Mutating a minibinder against an archaeal hydrolase

The target was L-2-amino-thiazoline-4-carboxylic acid hydrolase from a Candidatus Bathyarchaeota archaeon, or possibly one domain of it. Its site combined a helix face, exposed strands and neighboring loops, with nonpolar patches beside charged ones. All structures and binding changes described here were computed, not measured in the lab.

Target sequence: MYMRDAPVTRMGELYGKLYYHLAKVLVDKFGKEGEEALREAIRNFAIDRGETMARQAKAMGLPLTWKTFREIADMPDTQEGYKKYHPEVKGTQPWDGLCTYAEVWKRYPDGWKLGRIYCDEFHHAKWAAFNPKFRIDMVEVITKGDDVCTLISYEEGDEYDTRRKQTLKEVGEKAKKYGFLTDESEHGDLRIATKDMKISEDDLKEQRNVYRIKRGE

Starting binder sequence: MIKYRIKNVLPLPDDPNIALVIVDSYDDETDTSSRAKAYFNLKTDKLTVLRGVKYGDGGDVKLFNKTIDLS

Folding the sequences together gives this model.
Amino acid sequence: MYMRDAPVTRMGELYGKLYYHLAKVLVDKFGKEGEEALREAIRNFAIDRGETMARQAKAMGLPLTWKTFREIADMPDTQEGYKKYHPEVKGTQPWDGLCTYAEVWKRYPDGWKLGRIYCDEFHHAKWAAFNPKFRIDMVEVITKGDDVCTLISYEEGDEYDTRRKQTLKEVGEKAKKYGFLTDESEHGDLRIATKDMKISEDDLKEQRNVYRIKRGE
Amino acid sequence: MIKYRIKNVLPLPDDPNIALVIVDSYDDETDTSSRAKAYFNLKTDKLTVLRGVKYGDGGDVKLFNKTIDLS
């Protein structure tokens, strides 16, 4: 039963469905070039929103800070209907790990595969469009199989960015010492570097139910 | 052969010696993959797996709070 009393959730679900069907046609009919056009469209959408927020901040006499960014956020709580009427759909994590778009997309076999294209492009473009120094780390992403989204907002060159770069360097050195690959060192390796892992329609089904760590079990 | 990739690194605010990492794996013999989030203790070289999932077959093995000494 759909939630008539949750209009924000309803609109979020419709946006998610529209995105899915546009993305699927582009990718299915035009392959890599369709995917690149989709990525451009998502970036333009994100830029339009980020610039609109910056103009609104200026009109209100507000500085382009994180406080302003959060206070004038242009996306209402699309999760409200799930919190009220369908608490069971939050998966295995608290509601703060729920994404309405990810919930809609998982109804389709390739929904998260196409949905992560949006996640890859949207946040970076919107953040930078609001303030050129704004950055975001997509540490965990539901559409890539994580149980929550962990998104870290920071400014280029701030204390967090300095610590992040230092930690990345040290982790990278230890990763090589112990035989792990890294994104930087393996970007050209076709067997490994292009995998955010193979997530097929079967893999999406499995990530909800059954998982293994060992090879080939 | 199974290859592991460390991705997405987040320094913990309260402890500069610990990083939250995402570890992906791919087994080219079975065409299976996994994704785990873990704390990497950079002082002790211990990797504590908080949650792990595997894709590509009907089996399920989860690693929760398992610590792996890399040294």

The binder had 71 residues, and every residue named here with a higher number belongs to the target. The binder's first strand made backbone hydrogen bonds with target Leu181 and ran past Phe180, Val171 and Val139. Its Arg35, Lys37 and Arg51 faced the target's acidic Glu140, Asp146 and Asp147. Each variant was made from the incumbent, the best design so far, and compared with it.

For the Y4F, L12K, S25N and D57K variant, predicted binding shrank. Binder Tyr4 had rested against target Phe180, and the Leu12 backbone had hydrogen-bonded to Arg163. The variant could not be placed reliably on the target, so the responsible mutation remained unknown.

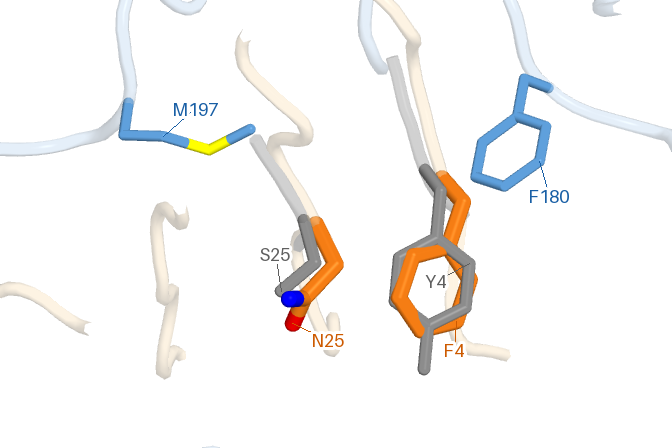
Y4F and S25N are overlaid on the earlier pose near target Phe180 and Met197, with old side chains gray, new ones orange and target residues blue. Each close-up shows one of several predicted models, with close polar atoms joined by dashes; the text follows the consensus of the predictions, so the two can differ.

With L20I, E29W, L42F and K62E, the predicted direction was steeply downward. Binder Leu42 had nestled against Glu170, Val171 and Lys174 on the target helix. A rigid ring may have fitted poorly there, but no dependable pose emerged to separate this from the other mutations.

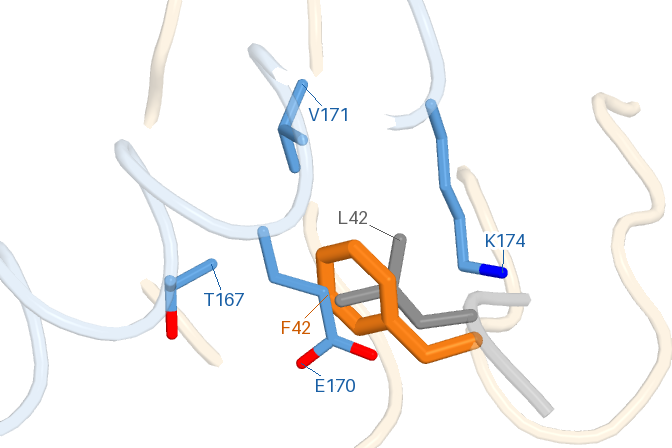
L42F is overlaid on the earlier pose beside target Glu170, Val171 and Lys174.

Together, K3I, I6F, D57W and D60Y pushed modelled binding far downward. Binder Lys3 had touched target Leu181 and Ile192, while Ile6 lay against Val171 and Phe180 and paired its backbone with Leu181. Phenylalanine might have crowded that pairing, although the variant's placement was too uncertain to tell.

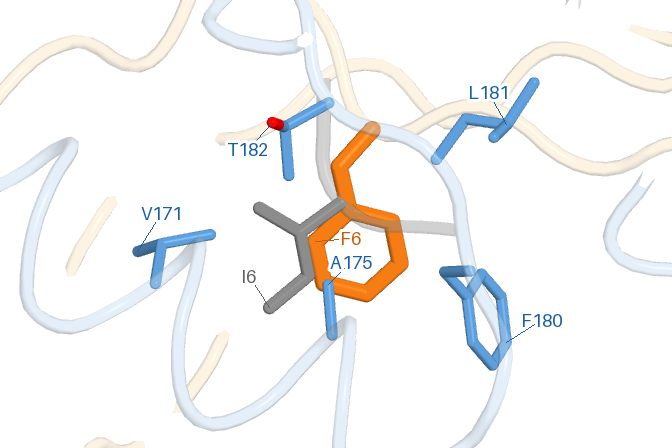
I6F is shown among target Val171, Ala175, Phe180 and Leu181.

The computed effect of R35H and K54A was reduced target engagement. Binder Arg35 had formed a salt bridge with target Asp146, whereas Lys54 had no regular partner. Histidine is shorter and mostly neutral, so it probably gave up that charge pairing with nothing in this variant to compensate. The new contacts were unresolved.

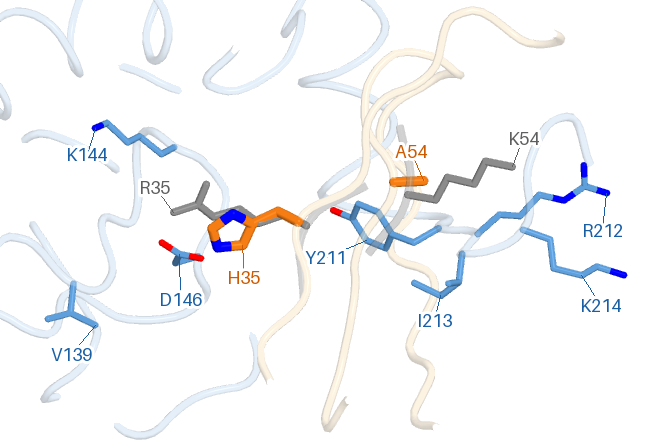
R35H and K54A are overlaid on the earlier pose, with target Lys144, Asp146 and Tyr211 to Lys214.

With E29D and F40V in place, the binder was predicted to fall far short of the incumbent. Its Glu29 had made no lasting contact, but Phe40 had covered target Val171 and Lys174. Losing the ring's reach was the likelier cause, though it was not tested alone and the variant had no trustworthy pose.

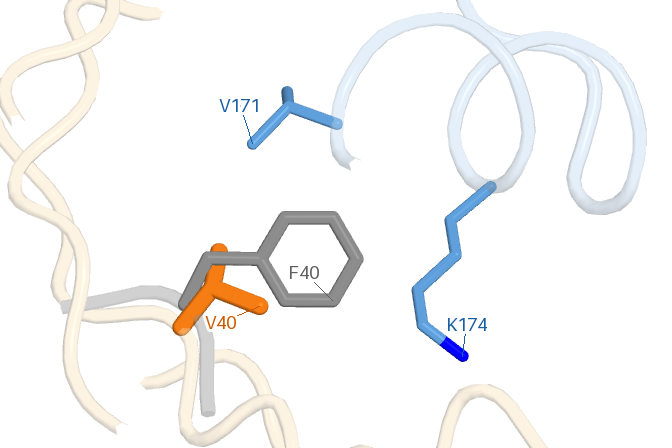
F40V is overlaid on the earlier pose against target Val171 and Lys174.

Expected binding for the Y4F, R5L, L20T and L70I variant was lower than for the incumbent. Binder Tyr4 and Leu70 had both touched target Phe180, Arg5 had lain along Leu181 and Thr182, and Leu20 had grazed Val139 and Glu140. Several contacts with one target loop were thus altered at once, and what replaced them was unclear.

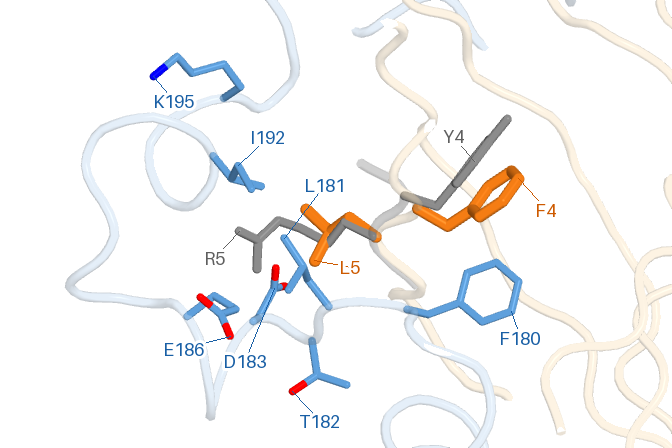
R5L and Y4F are overlaid on the earlier pose along target Phe180, Leu181 and Thr182.

For L10I, P11T, P16D and E29W, computed binding weakened. Binder Leu10 had contacted target Val139, Ile152 and Tyr160, and Pro11 had sat against Tyr160, Arg163, Arg164 and Thr167. Removing proline's ring may have loosened both backbone and packing, but no reliable arrangement was available to confirm it.

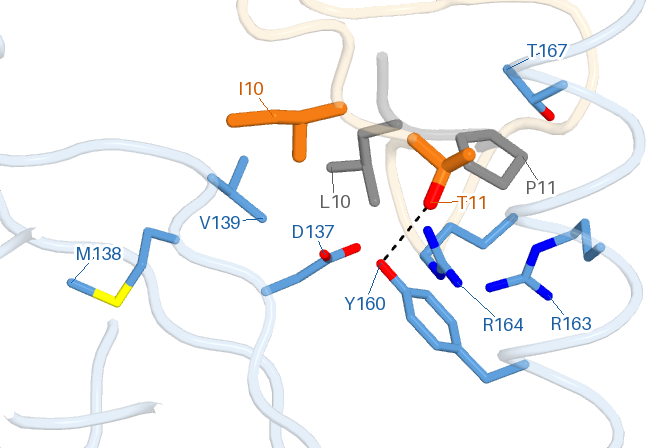
P11T and L10I appear with target Val139, Tyr160, Arg163, Arg164 and Thr167.

With R35A and D60S, the predicted direction was downward. Binder Asp60 had no consistent partner, and alanine could not reproduce the bridge from Arg35 to target Asp146. Although the pose was undetermined, the result again suggested a cost to dropping that interaction without a substitute.

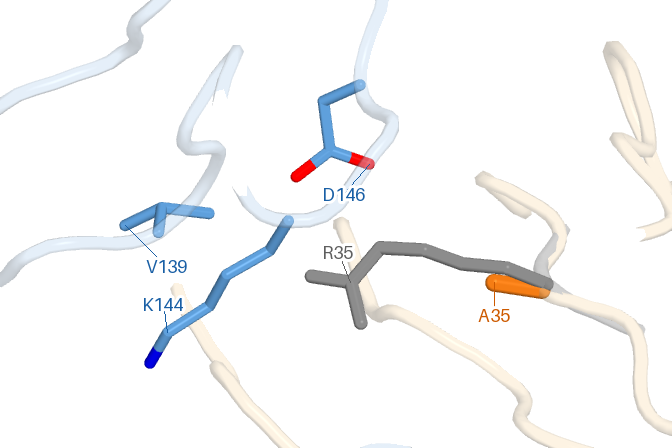
R35A is overlaid on the earlier pose near target Val139, Lys144 and Asp146.

L10R and L63H pushed expected binding downward. Of leucine's three target partners, Arg10 kept only Ile152, and His63 found none. The binder shifted, bringing Lys7 against Asp183 but losing the hydrogen bond from Asn8 to Met138 and the bridge from Lys37 to Asp147. A long, charged side chain seemed ill suited to this largely nonpolar patch.

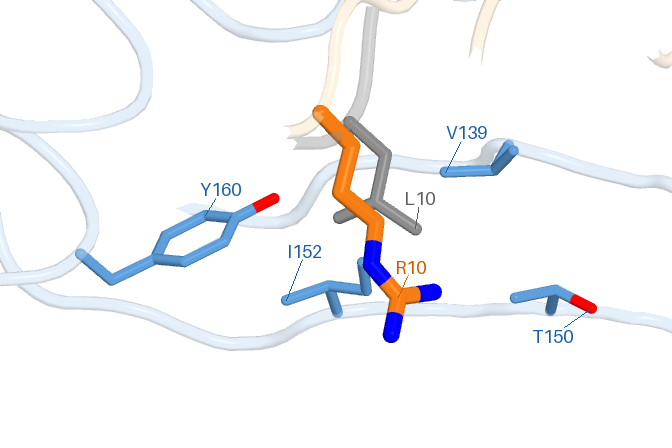
L10R is shown beside target Val139, Thr150, Ile152 and Tyr160.

The modelled effect of K7T and L10A was improved engagement, and this variant became the incumbent. Binder Lys7 had only brushed target Asp183, and Thr7 made no stable contact. Ala10 kept Val139 but let go of Ile152 and Tyr160, while a shift in pose took Phe40 off Val171. These losses did not explain the gain, though a small residue at position 10 may have let the binder settle differently.

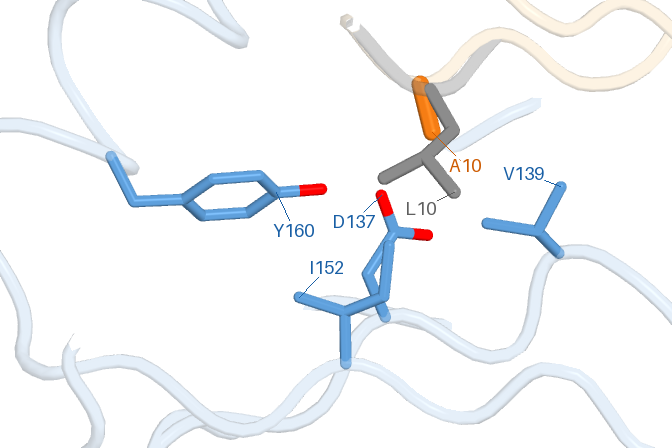
L10A is shown near target Val139, Ile152 and Tyr160, with the old binder overlaid on the new pose.

With L20R and L47Y added, the binder was predicted to underperform the incumbent by a wide margin. Leu20 had pressed against target Val139, which Arg20 only skimmed, and Tyr47 lost leucine's faint contact with Phe180. The binder moved, pulling Leu42 away from Val171 and Lys174. Either the new charge or the larger ring could have disrupted the nonpolar fit.

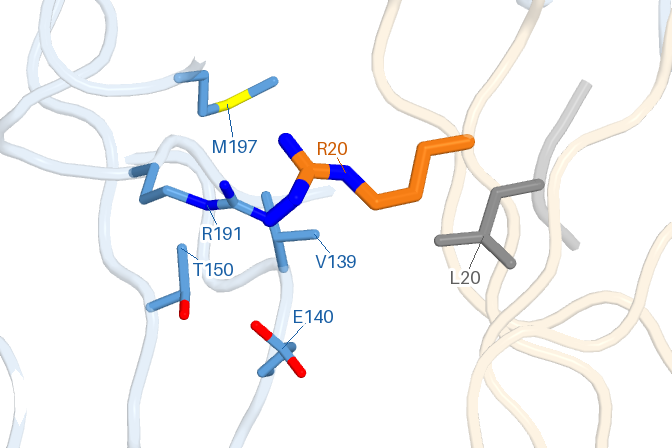
L20R appears with target Val139, Glu140 and Thr150.

Computed binding for the N8K and I18T variant was higher than for the incumbent, so both mutations were kept. Binder Asn8 had by then only light contact with target Met138 and Val139. Lys8 lay against Val139 and formed a salt bridge with Asp137, although Pro11 slipped off Thr167 as the pose adjusted. Position 18 had no steady partner before or after, so lysine's nonpolar stem and charged tip offered the likelier explanation.

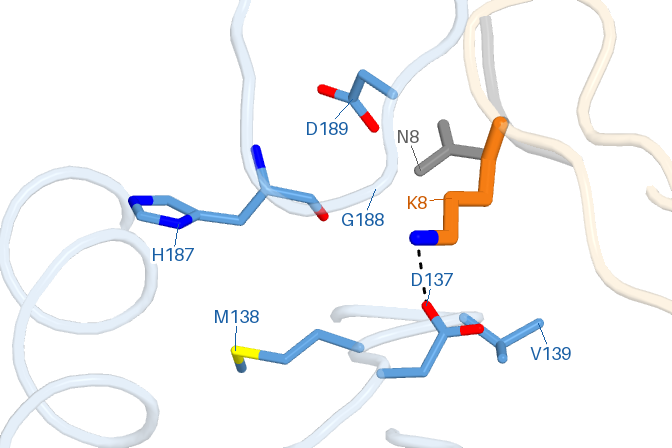
N8K is shown near target Asp137, Val139 and Asp189, with the old binder overlaid on the new pose.

For V9L and D45E, predicted binding shrank sharply. Binder Val9 had fitted against target Thr167, Leu168 and Val171. Asp45 had bridged to Lys174 and Lys177 and hydrogen-bonded to Tyr178. Each mutation preserved the chemistry while adding a carbon, yet no convincing pose remained, suggesting that at least one position was sensitive to size.

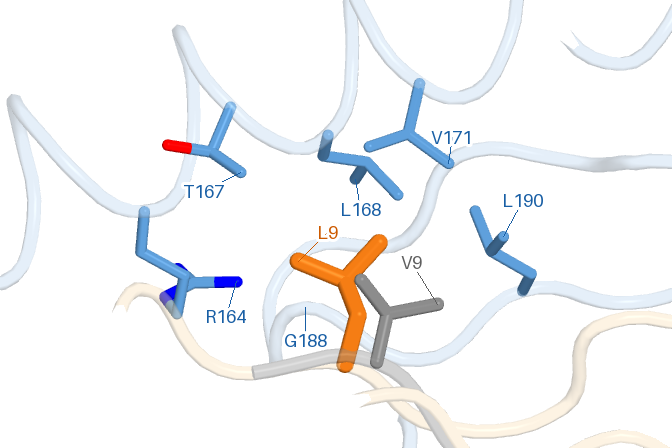
V9L is shown among target Thr167, Leu168, Val171 and Leu190.

With I6L, K8V, A10L and K37I, the modelled direction was strongly downward. Binder Leu6 kept target Phe180 but lost Val171 and the backbone bond to Leu181. Val8 and Ile37 still touched Val139 and Glu140, respectively, but their predecessors' salt bridges were gone, and Leu10 met Asp137 and Arg164 instead of Val139. In the shifted pose, Pro11 and Phe40 regained helix contacts, while Arg35 left Lys144 and Arg51 lost its bridge to Asp147. The added packing apparently could not repay the lost polar interactions.

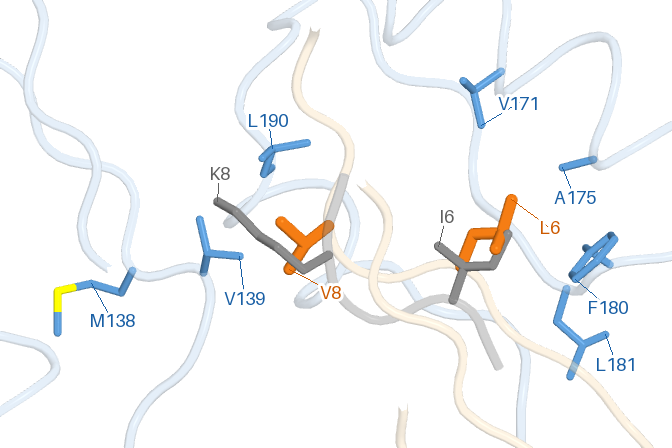
I6L and K8V appear with target Val139, Val171, Phe180 and Leu181.

K3Q, R35H, K37F and L63R pushed predicted binding upward, giving a new incumbent. Binder Phe37 traded lysine's salt bridge for packing across target Val139 and Glu140. Arg63, at a previously idle position, bridged to Asp147 as Arg51 released it. His35 gave up Lys144 and held Asp146 by a hydrogen bond instead of a salt bridge, while Gln3 touched Leu181 only lightly. As the binder shifted, Lys8 gained a bridge to Asp189, Pro11 recovered Thr167 and Pro13 met Gly91. R35H had earlier belonged to a losing variant, so its value probably depended on its companions, and no single mutation could be credited.

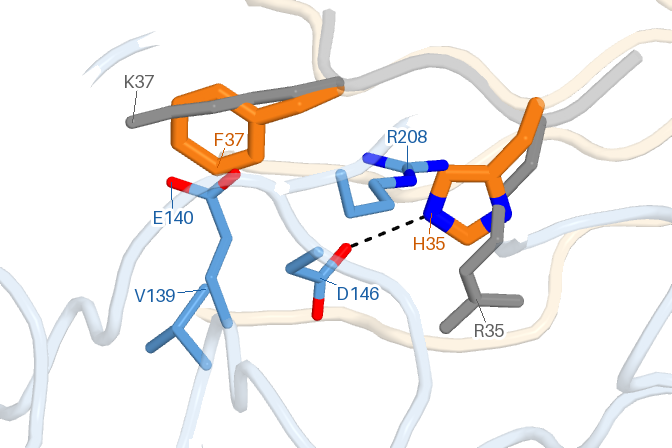
R35H and K37F are shown near target Val139, Glu140 and Asp146, with the old binder overlaid on the new pose.

This variant was the best overall, with predicted binding far above that of the start. It carried K3Q, K7T, N8K, L10A, I18T, R35H, K37F and L63R.

Final binder sequence: MIQYRITKVAPLPDDPNTALVIVDSYDDETDTSSHAFAYFNLKTDKLTVLRGVKYGDGGDVKRFNKTIDLS

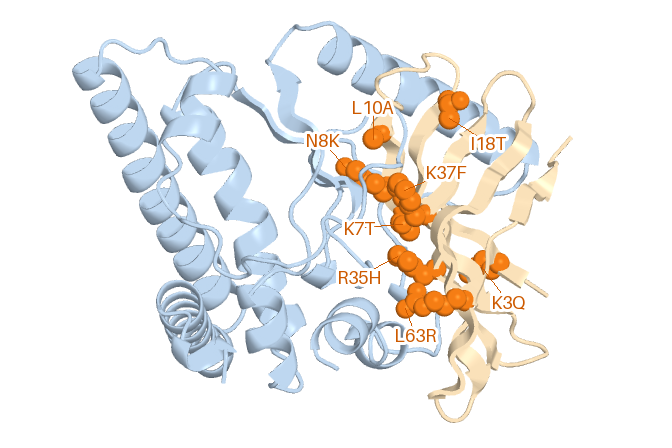
The final complex is shown with the target pale blue, the binder pale orange and side chains that differ from the start as orange spheres.

The predictions favored a binder whose first strand paired with the backbone of target Leu181 through Tyr4 and Ile6. Around that pairing, they favored closely fitted nonpolar groups: binder Ile6, Val9, Phe40 and Leu42 around target Val171, Tyr4 and Leu70 on Phe180, and Pro11 against the helix. Near target Val139, the preferred combination was a small Ala10, an aliphatic Leu20 and an aromatic Phe37. The target's charges were best met by binder Lys8 at Asp137 and Asp189, Arg51 at Glu140, Arg63 at Asp147, a hydrogen-bonding residue at position 35 for Asp146, and Asp45 at Lys174 and Lys177.

The predictions disfavored variants with arginine at binder position 10 or 20, larger residues at 9, 42 or 45, a replacement for Ile6 or Pro11, a small residue at 40, or alanine at 35. Because every variant carried several mutations, these preferences remained inferences from combinations.